# Nanobody variants against a Spirochaetota phosphoglycolate phosphatase

The target is phosphoglycolate phosphatase from Spirochaetota: MKITNWRYDVAMVVRRSIVVERIACQNVVLDLDGTLWDPMELSMEAWRQACLEHGVDPKLLVRERFARAFGHPASVVGEIVLPAVSKSLQTKVLDTANELEVQLIGTSLGVLFDGVKTTLEHLARSRRLFLCSNCQSGYIEAFLLTYGLEKMFVDSICSGDTSQGKGINLGMLIARNSIVDAVMVGDMHSDYDAARLNNLPFIYASYGFGDLREFDAKIDRIDGLLHVLA

The starting nanobody, numbered sequentially along the chain: QVQLQESGGGLVQAGGSLRLSCAASGSTGIIFLMGWYRQAPGKQRELVAHSYSNGGTRYADSVKGRFTISRDNAKNTVYLQMNSLKPEDTAVYYCNARERTRSGTAEDYWGQGTQVTVSS

Predicted structure:
């Protein structure tokens, strides 16, 4: 049956007559940072070292700004994280931090969320899995290698490889894989916006970095996907 | 608390070689980074090389091709092989370690330093 109206009842539960409709799809597109793992300490360490390399005081780095920066395209991240320095210096530090983040993947600084491997294994038995991220080139590859997840994903796409935003990249991923039905799973507004641009249902990973009120379903742990997907 | 013990410094003629070592003890977390910084008289401390727990390395441009950092994770020991030494390499060399504590923060630890003097 072809679903032509993506209106899902994700927040209403009627006592005594609970009807919970799952989202039916054969393809699951996931964000990376804040959805599959917590890169906060890894990113802060990369930026600390990048600051030192460029003569910027690393005390200017504030954790709350990093939380706001995840999921944004590179063109905006420097201003979010280091608003007090020139645009030129923001760019230099960002470029170095992006290299260092990839180098630091595989250390103890990044933390895979509980249940990610087992949840992805269960989903992959009957569905195709994809990654769509605003990260730099090499980041997805290093993540997948570190956790042994290379063969679990059919395809992945990132802003660093395409120079495009998440919404456009999601459209490219859909087209090149002949996806006819999919769901987008993510933790930030950029994930929601990408899903809307491509007319996909959106599952909000509330355990990540964002604070969203608009979604078709909400999960508070990654294994919640096993309950919201049909 | 992490304690760092450097060794291997000394006096050497230009073109010569030295090998520095630094052993870490007292770790209760994961030392994700060990490395070397140096400080010449009247200058600020600067990065020489980093060795990450995943096997990656990073070098200052001034030492690339001449210095090699290596790490023995089982012994929590980092080595710096310094070849083709120049008078400009004269400095106190400090071992550095960064540890991710149980609370998830990163802590910085430094050795007392070892003098390297390269005569022309």
């Amino acid at each position: 049956m072809k679903i032509t109206n993506w209106r899902y009842d994700v927040a209403m539960v009627v006592r005594r007559s609970i009807v919970v409709e799952r989202i039916a799809c054969q393809n699951v597109v996931l964000d990376l940072d804040g959805t599959l793992w917590d890169p906060m300490e890894l990113s802060m360490e990369a930026w600390r070292q990048a600051c030192l390399e460029h003569g910027v005081d690393p005390k200017l780095l504030v954790r709350e700004r990093f939380a706001r920066a995840f999921g944004h395209p590179a063109s905006v991240v420097g201003e979010i994280v280091l608003p007090a320095v020139s645009k030129s210096l923001q760019t230099k530090v960002l470029d170095t931090a992006n290299e260092l983040e990839v180098q630091l993947i595989g250390t103890s600084l990044g933390v895979l969320f509980d249940g990610v491997k087992t949840t992805l294994e269960h989903l992959a038995r009957s569905r195709r899995l994809f990654l769509c991220s605003n990260c730099q080139s090499g980041y997805i590859e290093a993540f997948l290698l570190t956790y042994g997840l290379e063969k679990m994903f059919v395809d992945s796409i990132c802003s660093g490889d395409t120079s495009q935003g998440k919404g456009i990249n999601l459209g490219m991923l859909i087209a090149r894989n002949s996806i006819v039905d999919a769901v987008m799973v993510g933790d930030m507004h950029s994930d929601y916006d990408a899903a809307r641009l491509n007319n996909l249902p959106f599952i909000y990973a509330s355990y990540g970095f964002g604070d969203l009120r608009e979604f078709d379903a909400k999960i508070d742990r990654i294994d919640g996907l096993l309950h919201v997907l049909a | 608390q992490v304690q760092l013990q450097e060794s291997g410094g000394g006096l050497v003629q230009a073109g010569g070689s030295l090998r520095l070592s630094c052993a870490a003890s007292g770790s209760t977390g994961i030392i994700f980074l060990m490395g070397w910084y140096r400080q010449a008289p009247g200058k600020q401390r600067e990065l020489v090389a980093h060795s990450y727990s995943n096997g990656g390395t990073r070098y200052a441009d001034s030492v690339k091709g001449r210095f090699t950092i290596s790490r023995d994770n089982a012994k929590n020991t980092v080595y710096l092989q310094m070849n083709s030494l120049k008078p400009e390499d004269t400095a106190v060399y400090y071992c550095n370690a960064r540890e991710r504590t149980r609370s998830g923060t990163a802590e910085d630890y430094w050795g007392q330093g070892t003098q390297v003097t390269v005569s022309s």

All structures and outcomes here are computed, not measured, and real binding may differ.

## CDR2 and the target's helices

The first mutation is Y52W. In CDR2, Y52 hydrogen-bonds to the target's Q49 and rests against L104. The predicted effect on binding, judged against the starting design, is a reduction. W52 contacts target L100, Q103 and L104, but its own bond to Q49 is gone, as is the bond from binder R58 to Q103. The larger ring may crowd its neighbour.

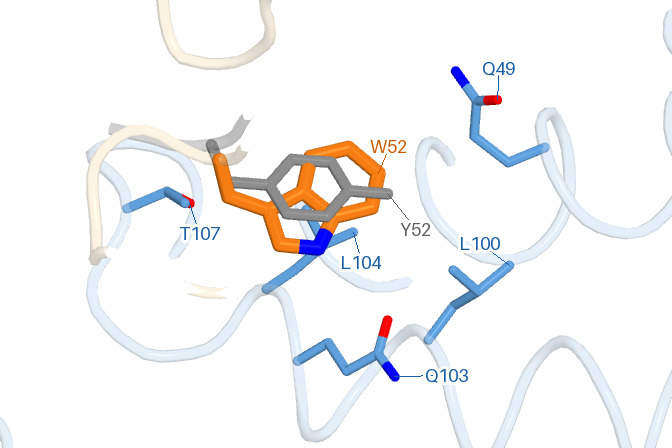
Y52W beside target Q49, L100, Q103 and L104, with the old side chain gray, the new one orange and target residues blue. The close-ups each come from a single predicted structure, whose polar contacts are dashed; a bond that most other predictions lack is treated as absent in the text.

Y52N replaces the same tyrosine, between target Q49 and L104, with a small amide. Predicted binding is much weaker than for the starting design, and no reliable complex emerges. Asparagine probably offers too little nonpolar surface to cover L104.

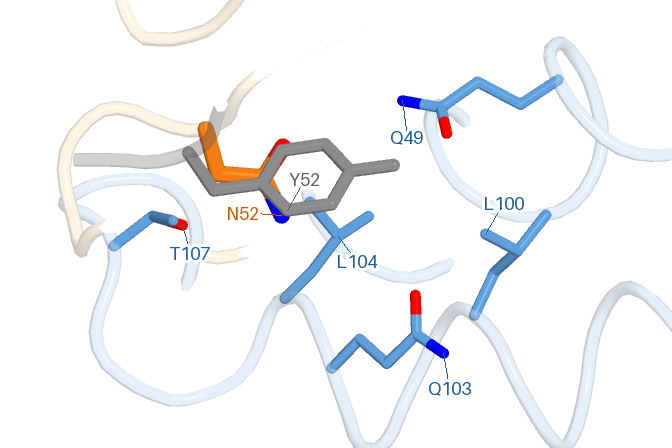
Y52N with target Q49, Q103 and L104.

R58L changes a CDR2 arginine that forms a salt bridge with target E53, lies against L100 and hydrogen-bonds to Q103. Compared with the starting design, the variant's predicted binding is far worse, and its placement is uncertain. Leucine can make neither polar interaction, which likely explains the loss.

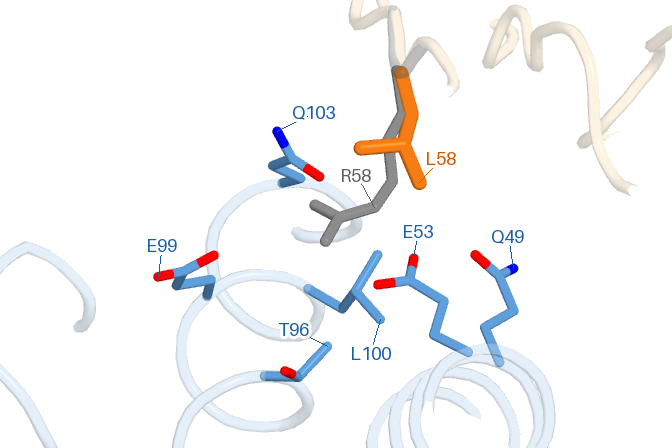
R58L laid onto the earlier design's pose, near target E53, L100 and Q103.

## The CDRs around target E45

The next variant combines F32Y, R98Y and R100A. In CDR1, F32 touches target E45 and L109. In CDR3, R98 pairs with E45 and lies against the like-charged R48, while R100 hydrogen-bonds to the backbone of S108 and L109. The prediction: a far worse binder than the start. With no trustworthy pose and three changes at once, the cause cannot be assigned.

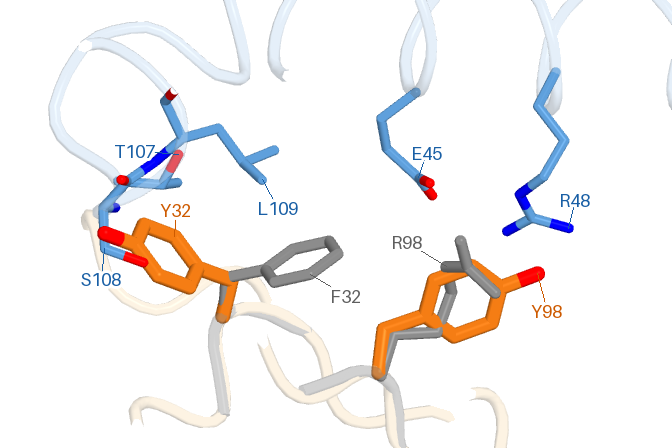
F32Y and R98Y laid onto the earlier design's pose, near target E45, R48 and L109.

R98S alone removes the arginine beside target E45 and R48. The expected effect, relative to the start, is a large reduction in binding, and the nanobody finds no settled position. The salt bridge and packing that R98 supplies apparently outweigh any repulsion from R48.

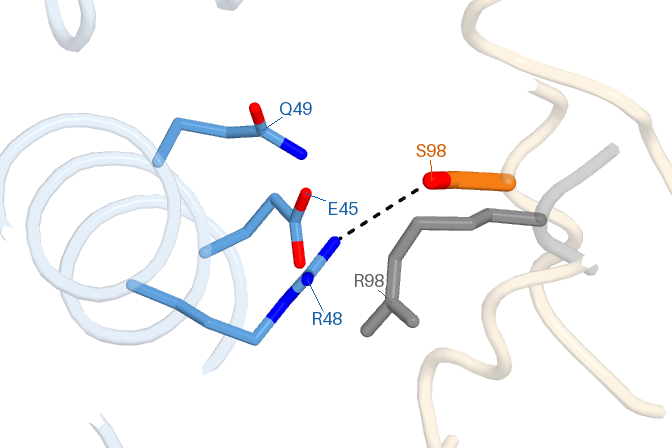
R98S with target E45, R48 and Q49.

## Across the helical face

Y52M, R58H and R98Y together alter the binder's contacts with target Q49 and L104, with E53, L100 and Q103, and with E45 and R48, respectively. Modelled binding is much weaker than at the start, without a dependable pose. Losing both salt-bridging arginines is a plausible cause, though no mutation is isolated.

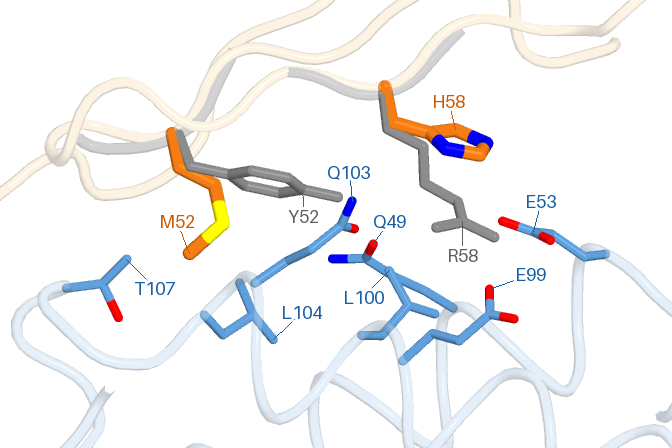
Y52M and R58H laid onto the earlier design's pose, near target Q49, E53, Q103 and L104.

Another variant carries L33G, R58K and R98A. Binder L33 only grazes target E45 and Q49, while the arginines pair with E53 and E45. Against the starting design, its computed binding is far worse, and the docking is unresolved. Lysine keeps the charge at 58, but the accompanying changes leave open whether it can replace arginine.

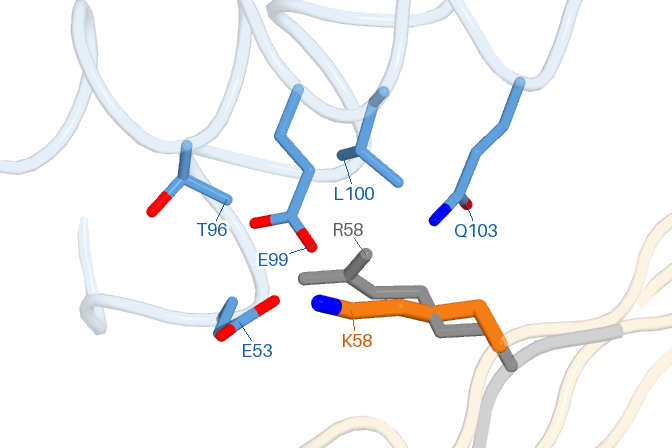
R58K with target E53, E99, L100 and Q103.

## CDR3 and the target's loop

R100N shortens the binder side chain that touches target L109 and hydrogen-bonds to the backbone of S108 and L109. The prediction: a better binder than the start, so R100N becomes the current lead. N100 keeps the S108 backbone bond and the L109 packing, but loses the bond to L109. These contacts do not explain the gain, though they suggest a positive charge is unnecessary here.

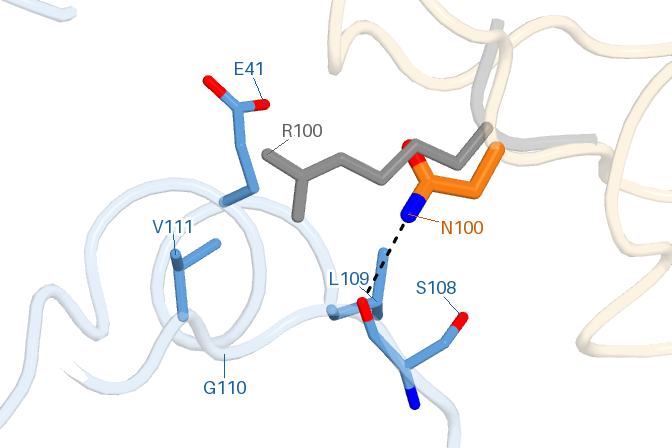
R100N with target S108, L109 and G110.

## Around target Q49

Y52W is now tried with N100 in place, again replacing the tyrosine that contacts target Q49 and L104. The predicted effect on binding, judged against the current lead, is a large reduction. As before, W52 meets L100, Q103 and L104, while binder R58 loses its bond to Q103. The added packing seems not to repay that disturbance.

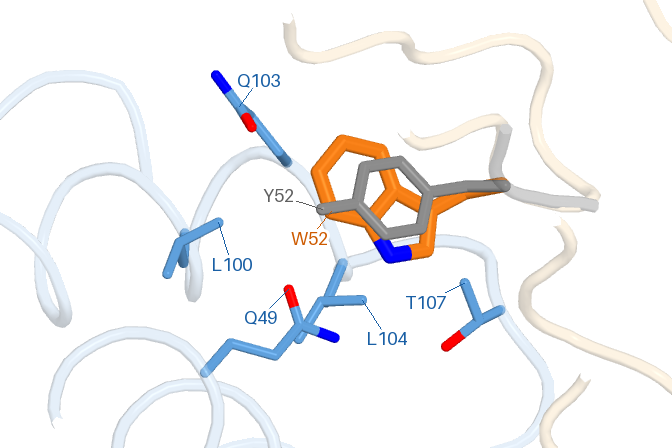
Y52W with target Q49, L100, Q103 and L104.

H50Y enlarges a CDR2 residue that leans on target Q49. Expected binding is about the same as the current lead's, and H50 stays. Y50 also touches Q49, and binder Y52 gains packing there, so either ring appears acceptable.

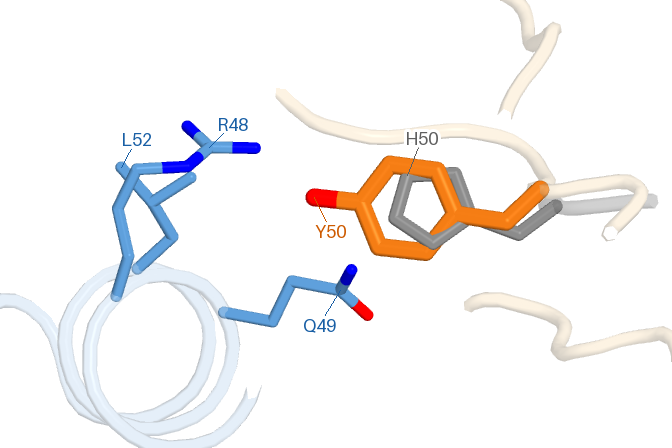
H50Y with target R48, Q49 and L52.

L33M, Y52F and S103G come together. Binder L33 brushes target E45 and Q49, Y52 contacts Q49 and L104, and the binder's S103, in CDR3, has no steady partner. Compared with the current lead, the variant's predicted binding is better, and all three mutations carry forward.

M33 now packs against Q49 and F52 against target Q103 and L104, while G103 stays off the interface. The tyrosine's bond to Q49 is gone, but framework Y37 makes one instead. Binder R58 adds packing on Q103, N100 gains another bond to S108, and R98 loses its packing on E45. Closer fit around Q49 and Q103 may be the reason, but no single mutation can take the credit.

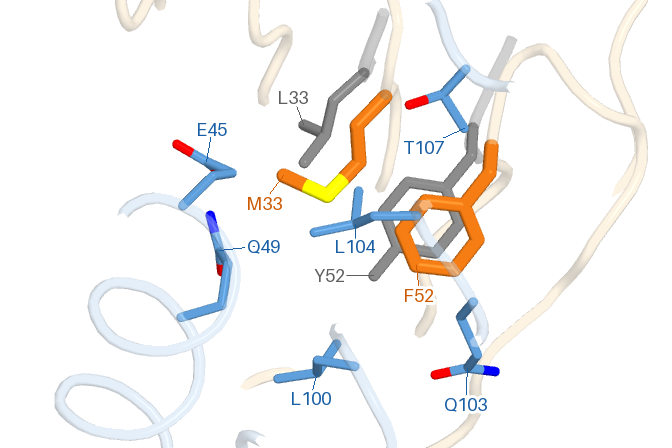
Y52F and L33M with target E45, Q49, Q103 and L104.

## The patch at target E45 and L109

A106T changes a CDR3 alanine that only skims target E45. The prediction: a better binder, which becomes the current lead. T106 lightly touches both E45 and L109. It might fill a small gap or steady CDR3, but such faint contacts explain little.

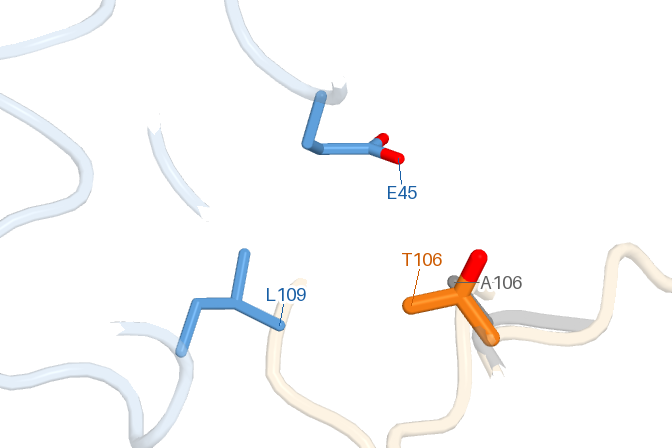
A106T with target E45 and L109.

## CDR1 and CDR2 contacts

I30S, M33Y and R58H are combined. Binder I30 rests on target S108 and M33 on Q49, while R58 now pairs with both E53 and E99 and still contacts L100 and Q103. The modelled effect on binding, against the current lead, is a large reduction, with no credible pose. Histidine is short and mostly uncharged, so lost salt bridges would fit the R58L result, although the CDR1 changes may contribute.

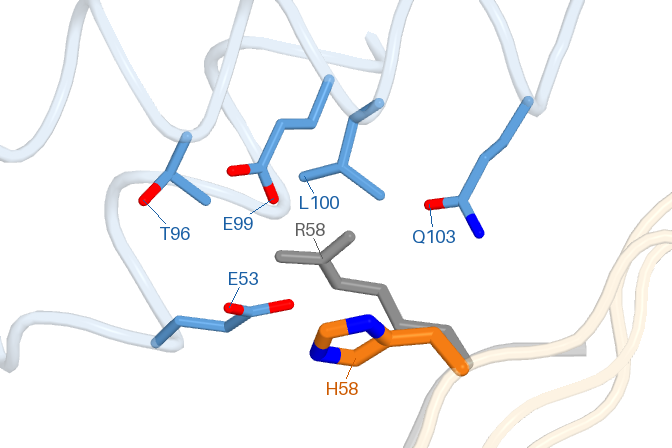
R58H laid onto the earlier design's pose, near target E53, E99, L100 and Q103.

F32M replaces a ring that, in the current lead, sits among target E45, L104, T107 and L109. Predicted binding is weaker, so F32 stays. M32 keeps only T107 and L109, although binder R98 regains packing on E45. A slim, flexible chain probably fills this space less well than a broad ring.

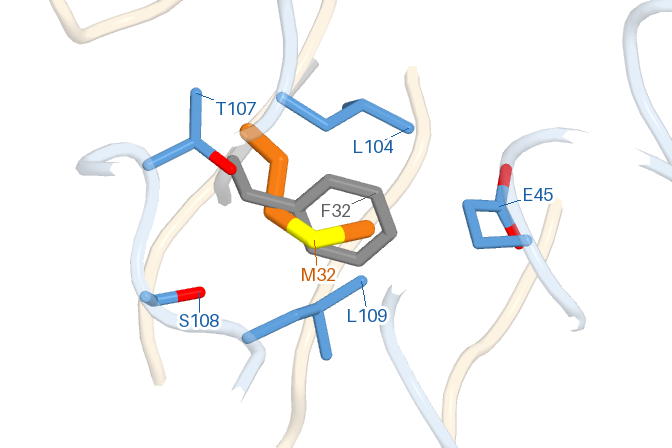
F32M with target E45, L104, T107 and L109.

F52L changes the ring lying on target Q103 and L104. Against the current lead, the variant's computed binding is worse. L52 keeps both contacts and adds T107, but binder M33 and Y37 lose Q49, and framework L47 loses E53. The ring may help seat the nanobody so that these other residues reach the helix.

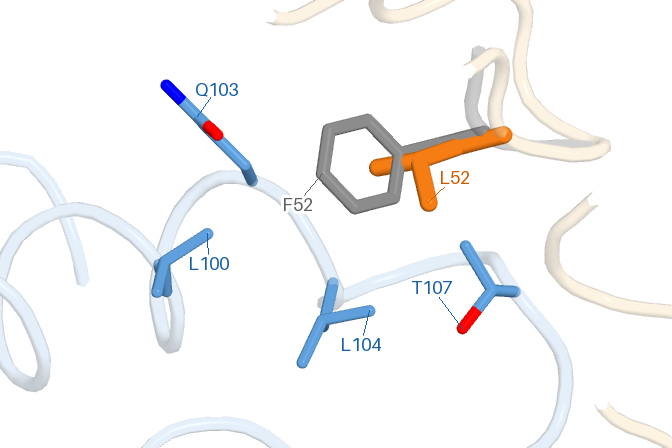
F52L with target L100, Q103, L104 and T107.

## What the target wants

The best design carries L33M, Y52F, R100N, S103G and A106T. It is predicted to bind far better than the start, with a confidently modelled interface.

Its sequence: QVQLQESGGGLVQAGGSLRLSCAASGSTGIIFMMGWYRQAPGKQRELVAHSFSNGGTRYADSVKGRFTISRDNAKNTVYLQMNSLKPEDTAVYYCNARENTRGGTTEDYWGQGTQVTVSS

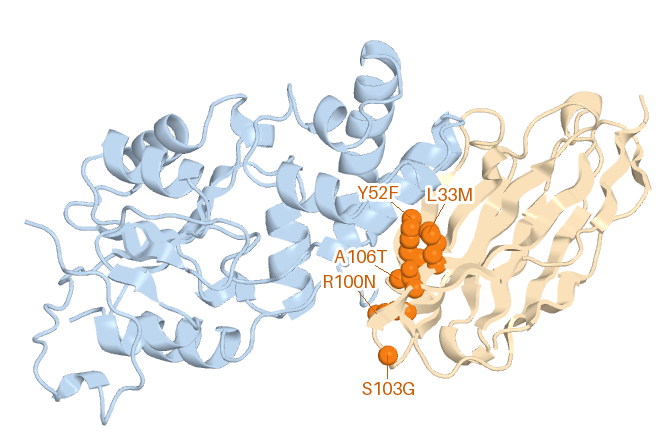
The final complex, with the target pale blue, the binder pale orange and side chains that differ from the start as orange spheres.

The predictions favor arginines at binder positions 58 and 98, the first reaching target E53, E99 and Q103, the second E45. Every variant replacing either one fares far worse. Nearby, binder D108 pairs with target R48.

They also favor phenylalanine at binder positions 32 and 52, both against target L104. Methionine is a poorer choice at 32. At 52, tyrosine is workable, but bulky tryptophan, small asparagine and nonaromatic leucine are best avoided.

Along the target's Q103 to L109 stretch, the favored design uses small polar side chains to hydrogen-bond to the backbone: binder S53, N54 and N100, of which only position 100 was varied. Target Q49 is met by binder M33 and Y37, with histidine or tyrosine tolerated at 50. At binder position 106, on the rim, threonine is preferred to alanine.